# Substitutions in a minibinder against ribosomal protein uL18c

Target, large ribosomal subunit protein uL18c from Florideophyceae: MKKKIKVTIERPRLYVFKSNKHIYAQIIDDINCKILLSSSSISKELKNQIKSGANCQTAHIVGQNIAIKSKKHGINQIVFDRGQRPYHGRVQAVADAARQEGLIF

Starting binder, 67 residues: GMSLSEKERKRRLRIILNILDREMEKVFYKIEEAIKDEGGEELNKKYSKQFFILLYMSEEAERLLNQ

Structure prediction before any mutation:
């Protein structure tokens, strides 16, 4: 599970994680130790798109949103980081949506 | 079935998860405000650190719940 993730300012880390109730996706600048962009199932801009009972669908919407935000901020390449979570289900849905929206990783 | 002490342990872990979820929500919005503000970099770093601590606690509680 422990892989070295090589990040740069031009290729920041897309960190995806879920809590008991929510899905979070964040673009992290590890060099300056700050979050550049964020999106989640509780983001106000996604309020009308997120429907109850469809967790993987919500993950897809969150993945689309963070990718759109990233591209608007000139971020086209990222390093995907799922932390210690298995790569399937909701985490995979975020990654798939971000790739479909044009993020390169 | 599950014993009464095991049911109580899981109930308490779920309460902890709910508390951590609420705290993560609060910190998430503080991070979003800090990203928008000029000069918010110090607040961004502070809240990001808090968020990852809460996340670590939440992941550990979830792991214990599933044992």
């Amino acid at each position: 599970m422990k892989k070295k993730i090589k990040v740069t300012i031009e290729r920041p880390r897309l960190y995806v994680f879920k809590s008991n109730k929510h899905i979070y996706a964040q673009i992290i600048d590890d060099i300056n130790c700050k979050i550049l962009l964020s999106s989640s199932s509780i983001s106000k801009e996604l309020k009308n798109q997120i429907k109850s009972g469809a967790n993987c669908q919500t993950a897809h919407i969150v993945g689309q949103n963070i990718a759109i935000k990233s591209k608007k901020h000139g971020i086209n390449q990222i390093v995907f980081d799922r932390g210690q979570r298995p790569y399937h289900g909701r985490v995979q849905a975020v990654a798939d949506a971000a790739r479909q929206e044009g993020l390169i990783f | 079935g599950m014993s009464l002490s095991e049911k109580e342990r899981k109930r308490r872990l779920r309460i902890i998860l709910n508390i951590l979820d609420r705290e993560m929500e609060k910190v998430f919005y503080k991070i979003e405000e800090a990203i928008k503000d000029e000069g918010g970099e110090e607040l961004n770093k502070k809240y990001s650190k808090q968020f990852f601590i809460l996340l670590y606690m939440s992941e550990e509680a979830e792991r214990l719940l599933n044992q």

The site comprised target strands bearing Tyr15, Phe17, Tyr24, Ile28, Ile35 and Leu37, bordered by largely polar loops and a helix carrying Lys44 and Glu45. The binder laid two helices across this surface. All structures and binding outcomes described here were computed predictions, and none was measured experimentally.

Each step modified the working design, meaning the best design up to that point, and was compared with it.

## Step 1: Histidine in place of Lys45, tryptophan in place of Phe52

Together, His45 and Trp52 seemed to leave predicted affinity intact and were not retained. On the binder's second helix, Lys45 had only grazed target residues Asn32 to Lys34, whereas histidine hydrogen-bonded to the backbone of target Cys33. Tryptophan kept phenylalanine's contact with target Ile28 but lost Tyr15, so gains and losses may have cancelled.

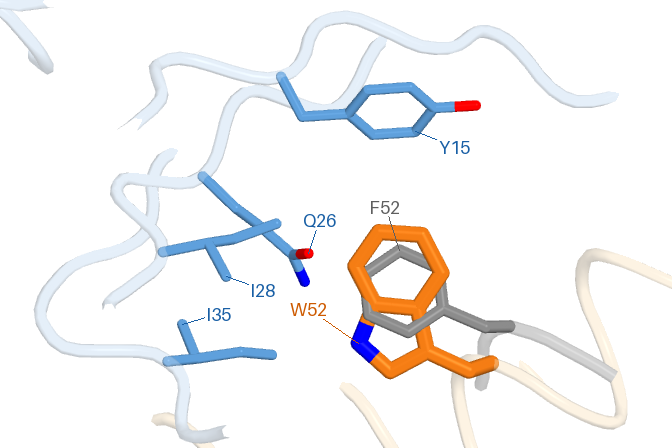
Tryptophan (orange) in place of binder Phe52 (gray), with target Tyr15, Gln26, Ile28 and Ile35 in blue. Each close-up shows one of several predicted models, with close polar atoms joined by dashes; some don't hold up in repeat predictions, and the text doesn't count them.

## Step 2: Glutamine in place of Met24

Gln24 was judged neutral for predicted binding, and methionine stayed. Both side chains rested on target Phe17 from the first helix, suggesting that glutamine's similar length sufficed despite its polarity. Elsewhere, binder Glu59 lost its salt bridge to target Arg85.

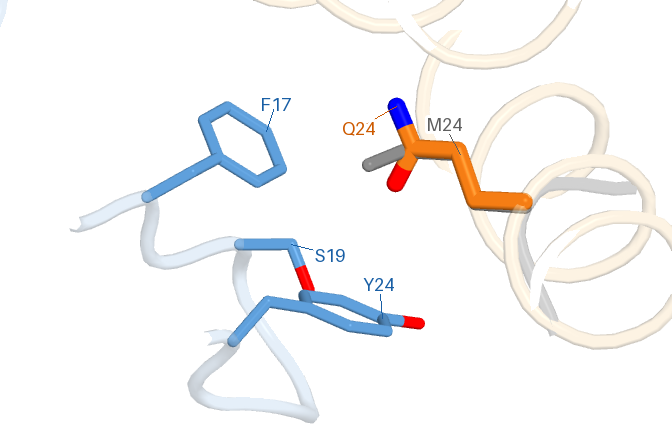
Glutamine in place of binder Met24, with target Phe17, Ser19 and Tyr24.

## Step 3: Glutamine in place of Glu62

When Gln62 was introduced, modelled binding held steady, and the working design was unchanged. Removing this charge late in the second helix exchanged salt bridges to target Lys18 and Arg85 for a faint contact with target Asn20. Exposed ion pairs often contribute little because water competes for them, which may have applied here.

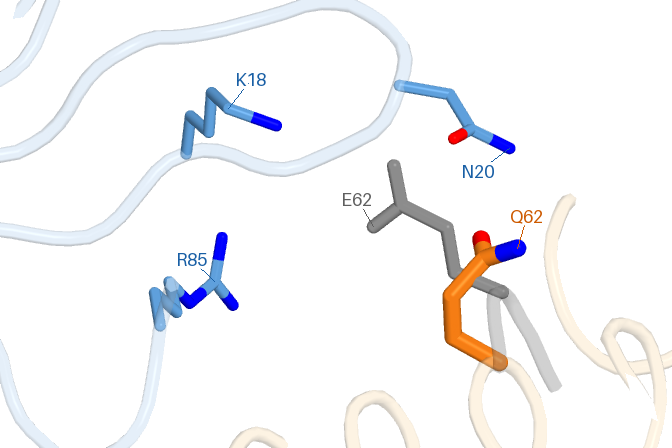
Glutamine in place of binder Glu62, with target Lys18, Asn20 and Arg85.

## Step 4: Isoleucine in place of Phe28, valine in place of Tyr29

Ile28 with Val29 appeared to diminish predicted affinity, and both were discarded. From the first helix, Phe28 had covered target Tyr24, Ser39, Ser40 and Ile42, of which isoleucine reached only Tyr24. Tyr29 had lain against target Ile42 and Lys44 and hydrogen-bonded to the Ile42 backbone, whereas valine merely brushed Ile42. The binder also shifted on the target. The shorter, branched side chains probably could not span this surface, although their individual effects were not separated.

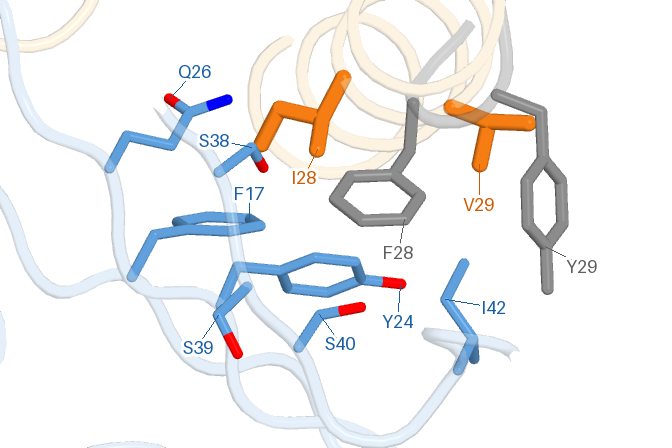
Isoleucine and valine in place of binder Phe28 and Tyr29, with target Tyr24, Ser39, Ser40 and Ile42.

## Step 5: Alanine in place of Ser48

Ala48 represented a gain for predicted binding and entered the working design. Serine and alanine both sat against target Ile35 from the second helix, so the contacts did not explain the difference. Alanine favors helices and has no hydroxyl to desolvate beside a hydrophobic partner, and either property may have helped.

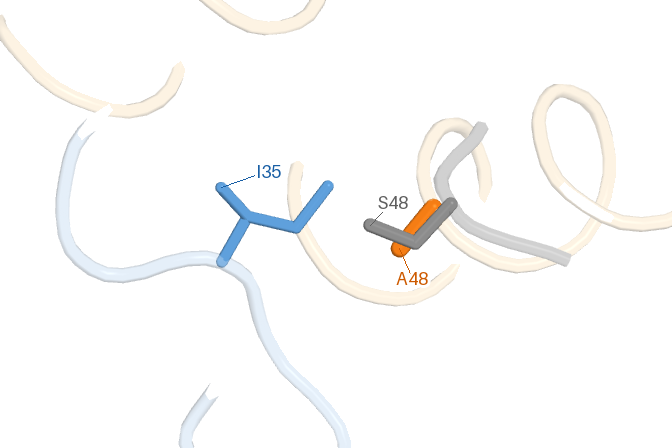
Alanine in place of binder Ser48, with target Ile35.

## Step 6: Proline in place of Glu38, glutamine in place of Glu62

With Pro38 and Gln62 introduced together, computed binding improved, and both were carried forward. Position 38, in the loop between the binder's helices, made no lasting target contact before or after. Glu62 had none in this working design either, and glutamine only skimmed target Asn20 and Arg85. Given the neutral result of step 3, proline may have helped by stiffening the loop, but it was not tested alone.

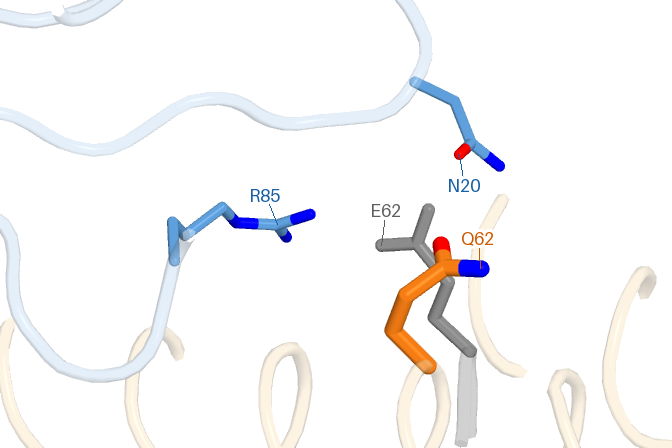
Glutamine in place of binder Glu62, with target Asn20 and Arg85.

## Step 7: Alanine in place of Leu55

Ala55 seemed to enhance predicted affinity and was adopted. Leucine, on the second helix, had contacted target Tyr15 and Phe17. Alanine kept only Phe17, while binder Met24 gained contact with target Tyr24. The smaller side chain may have let the helices settle more comfortably over these aromatic rings.

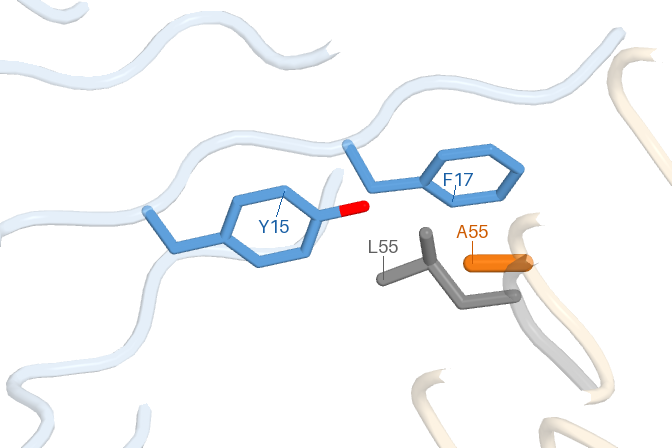
Alanine in place of binder Leu55, with target Tyr15 and Phe17.

## Step 8: Glutamate in place of Gln62

Restoring Glu62 was of little consequence for predicted binding, so glutamine remained. Gln62 had by then formed a hydrogen bond to target Asn20, which glutamate traded for a salt bridge to target Arg85. As in step 3, the two residues appeared interchangeable.

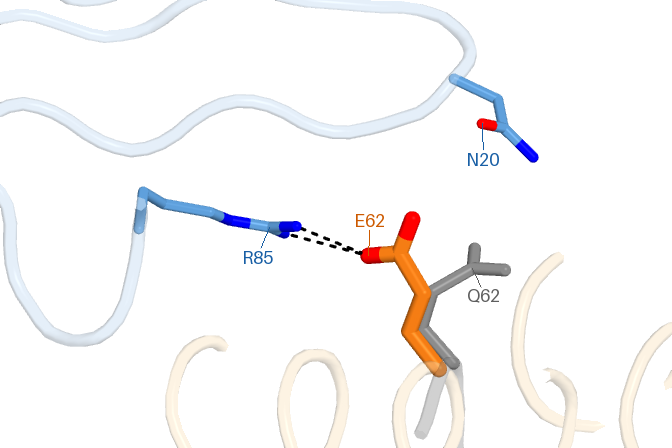
Glutamate in place of binder Gln62, with target Asn20 and Arg85.

## Step 9: Serine in place of Glu41, arginine in place of Lys45

When Ser41 and Arg45 were placed early in the second helix, modelled binding stayed level, and neither was kept. Serine replaced the salt bridge from Glu41 to target Lys34 with a hydrogen bond. Arginine engaged more closely than lysine had, lying against target Lys34 and bonding to the backbone of target Asn32. Binder Glu59 also gained a salt bridge to target Arg85, with no evident net benefit.

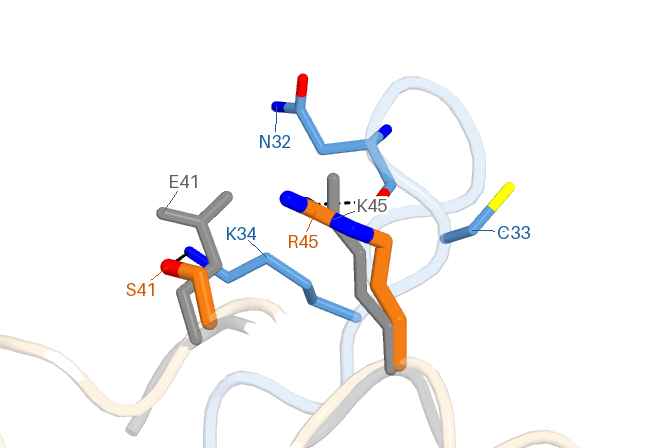
Serine and arginine in place of binder Glu41 and Lys45, with target Asn32, Cys33 and Lys34.

## Step 10: Aspartate in place of Glu25

Asp25 appeared to lower predicted affinity and was rejected. It preserved the hydrogen bond to target His22 and the contact with Ile42, and added a bond to target Tyr24, but no longer packed against His22. Along the same helix, binder Asp21, Met24 and Phe28 lost contact with target Lys21, Tyr24 and Ser43, respectively. Accommodating an acid shorter by one methylene may have disturbed these neighbors.

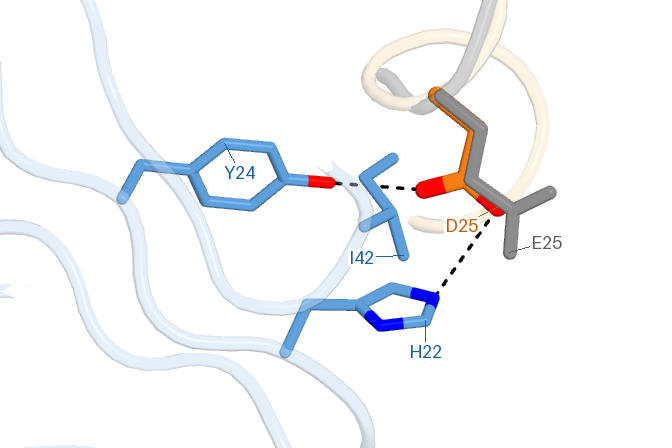
Aspartate in place of binder Glu25, with target His22, Tyr24 and Ile42.

## Step 11: Alanine in place of Ile35

Ala35 amounted to a loss for predicted binding, and isoleucine stayed. Near the end of the first helix, binder Ile35 had nestled against the target's Ile35 and Leu37, whereas alanine held no stable contact. A methyl group was probably too small to cover this hydrophobic patch. Binder Asn44 also lost its packing against target Lys34.

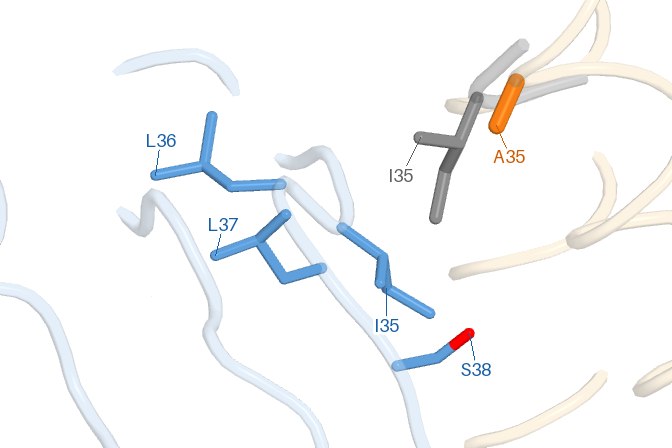
Alanine in place of binder Ile35, with target Ile35, Leu36, Leu37 and Ser38.

## Step 12: Tyrosine in place of Asn18

On introduction of Tyr18, computed binding held steady, and the substitution was set aside. Both residues made only marginal contact with target Lys21 from the first helix. The ring apparently found little to bury at this edge of the site.

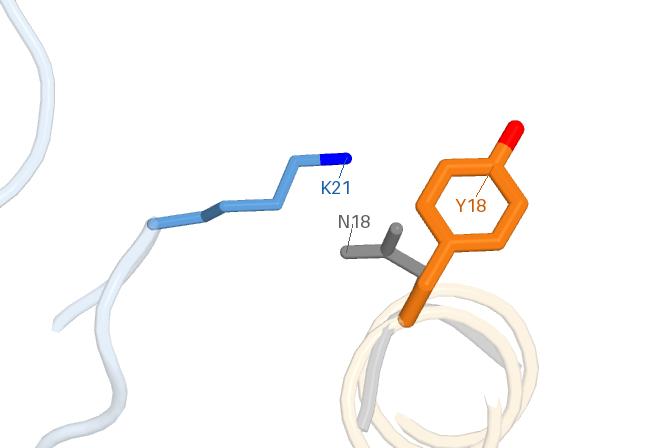
Tyrosine in place of binder Asn18, with target Lys21.

## Step 13: Histidine in place of Phe28

His28 seemed to preserve predicted affinity and was not adopted. It retained packing against target Tyr24, Ser40 and Ile42, lost it at Ser39 and Ser43, and hydrogen-bonded to Ser40 and Ser43. Binder Glu32 also bonded to target Ser43. On this serine-rich surface, polar interactions may have compensated for a smaller ring.

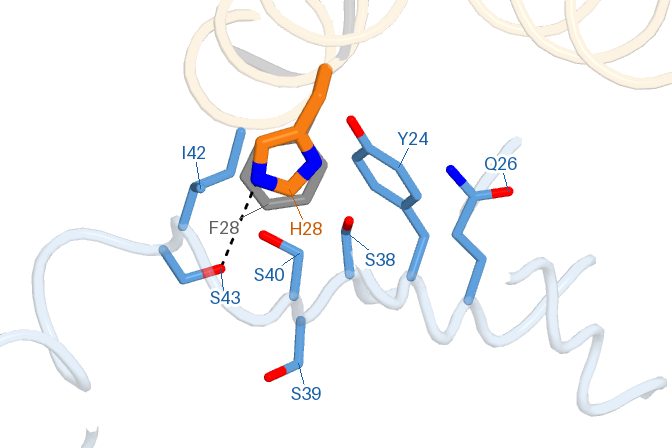
Histidine in place of binder Phe28, with target Tyr24, Ser39, Ser40, Ile42 and Ser43.

## Step 14: Arginine in place of Glu32, tyrosine in place of Phe51

Arg32 with Tyr51 was a setback for predicted binding, and the pair was dropped. Glu32, on the first helix, had sat near the similarly charged target Glu45. Arginine formed a salt bridge there and a hydrogen bond to target Ser43, but approached the positive target Lys69. On the second helix, tyrosine kept phenylalanine's contacts with target Tyr24 and Gln26 and added Tyr15. Charge repulsion or burial of the new hydroxyl could have outweighed these additions, but the cause was not isolated.

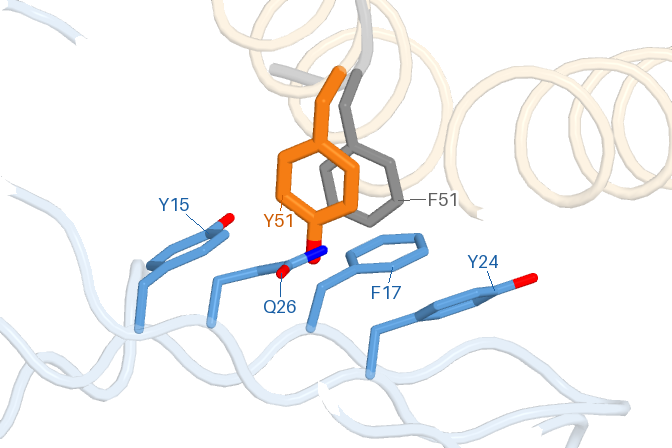
Tyrosine in place of binder Phe51, with target Tyr15, Phe17, Tyr24 and Gln26.

## Step 15: Arginine in place of Lys45, isoleucine in place of Glu59

When Arg45 and Ile59 were introduced, modelled binding was essentially unchanged, and neither was retained. Arginine again replaced lysine's glancing contacts with a bond to the backbone of target Asn32. Farther along the second helix, isoleucine leaned on target Phe17 as glutamate had, with no apparent reward for its hydrophobicity.

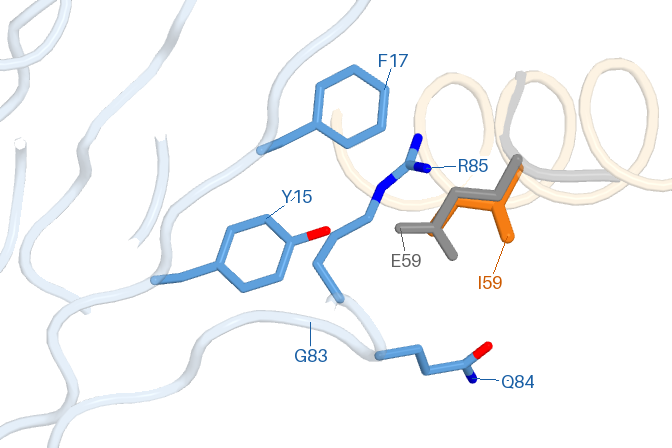
Isoleucine in place of binder Glu59, with target Tyr15, Phe17, Gln84 and Arg85.

## Step 16: Glutamate in place of Leu4

Glu4 appeared to leave predicted affinity as it was, and leucine stayed. Neither residue engaged the target from the beginning of the first helix, which probably explained the tolerance for a new charge.

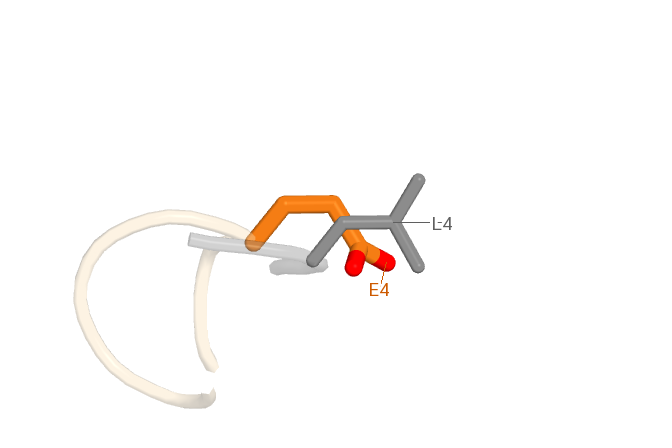
Glutamate in place of binder Leu4, with no target residue near enough to be drawn.

## Step 17: Aspartate in place of Asn18

Asp18 was judged immaterial to predicted binding and was not kept. Asparagine had lightly touched target Lys21, and aspartate formed no persistent contact despite its complementary charge. As in step 12, the position seemed peripheral.

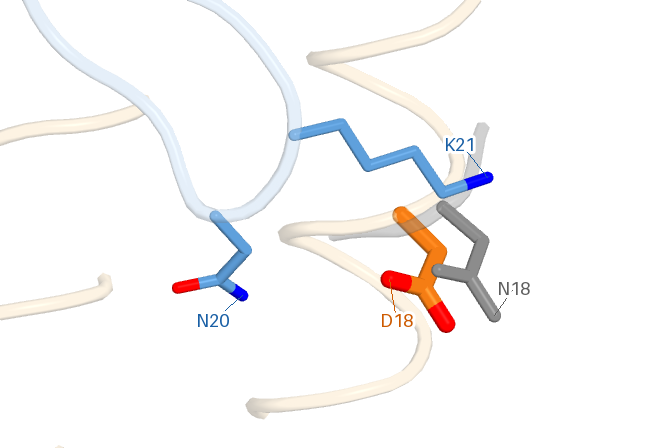
Aspartate in place of binder Asn18, with target Asn20 and Lys21.

## The design carrying Pro38, Ala48, Ala55 and Gln62

The best design overall emerged from step 7 and was predicted to bind far better than the starting binder.

Final sequence: GMSLSEKERKRRLRIILNILDREMEKVFYKIEEAIKDPGGEELNKKYAKQFFILAYMSEEAQRLLNQ

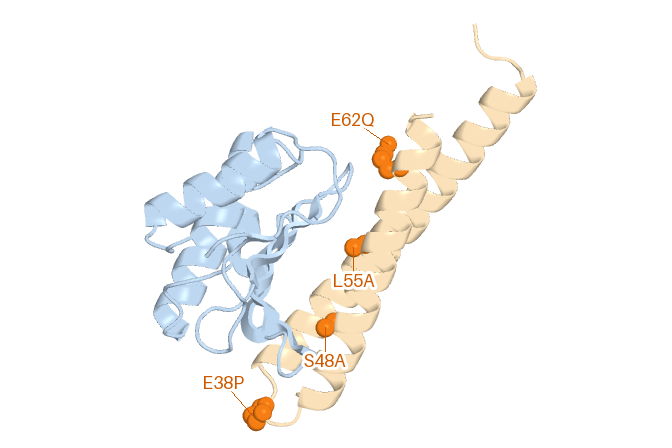
The final complex, with the target in pale blue, the binder in pale orange and side chains differing from the start as orange spheres.

## What the predictions favored

On the binder's first helix, the predictions favored a full-length glutamate at position 25 against target His22 and a bulky hydrophobic residue at 35 against target Ile35 and Leu37. Rings were preferred at binder positions 28 and 29, around target Ile42, with either phenylalanine or histidine serving at 28.

On the second helix, they favored alanine at 48 and 55, facing target Ile35 and Phe17, while binder Phe51 and Phe52 covered target Tyr24, Gln26, Tyr15 and Ile28. Proline in the connecting loop was a plausible but unproven contributor. Binder positions 4, 18, 24, 41, 45, 59 and 62 tolerated the alternatives tried, and new peripheral salt bridges or hydrogen bonds brought no clear benefit.

The changes to avoid, by these predictions, were shortening binder Glu25 or Ile35, replacing both rings at 28 and 29 with smaller branched residues, and combining Arg32 with Tyr51. Overall, this target appeared to reward side chains sized to its surface more than additional polar contacts.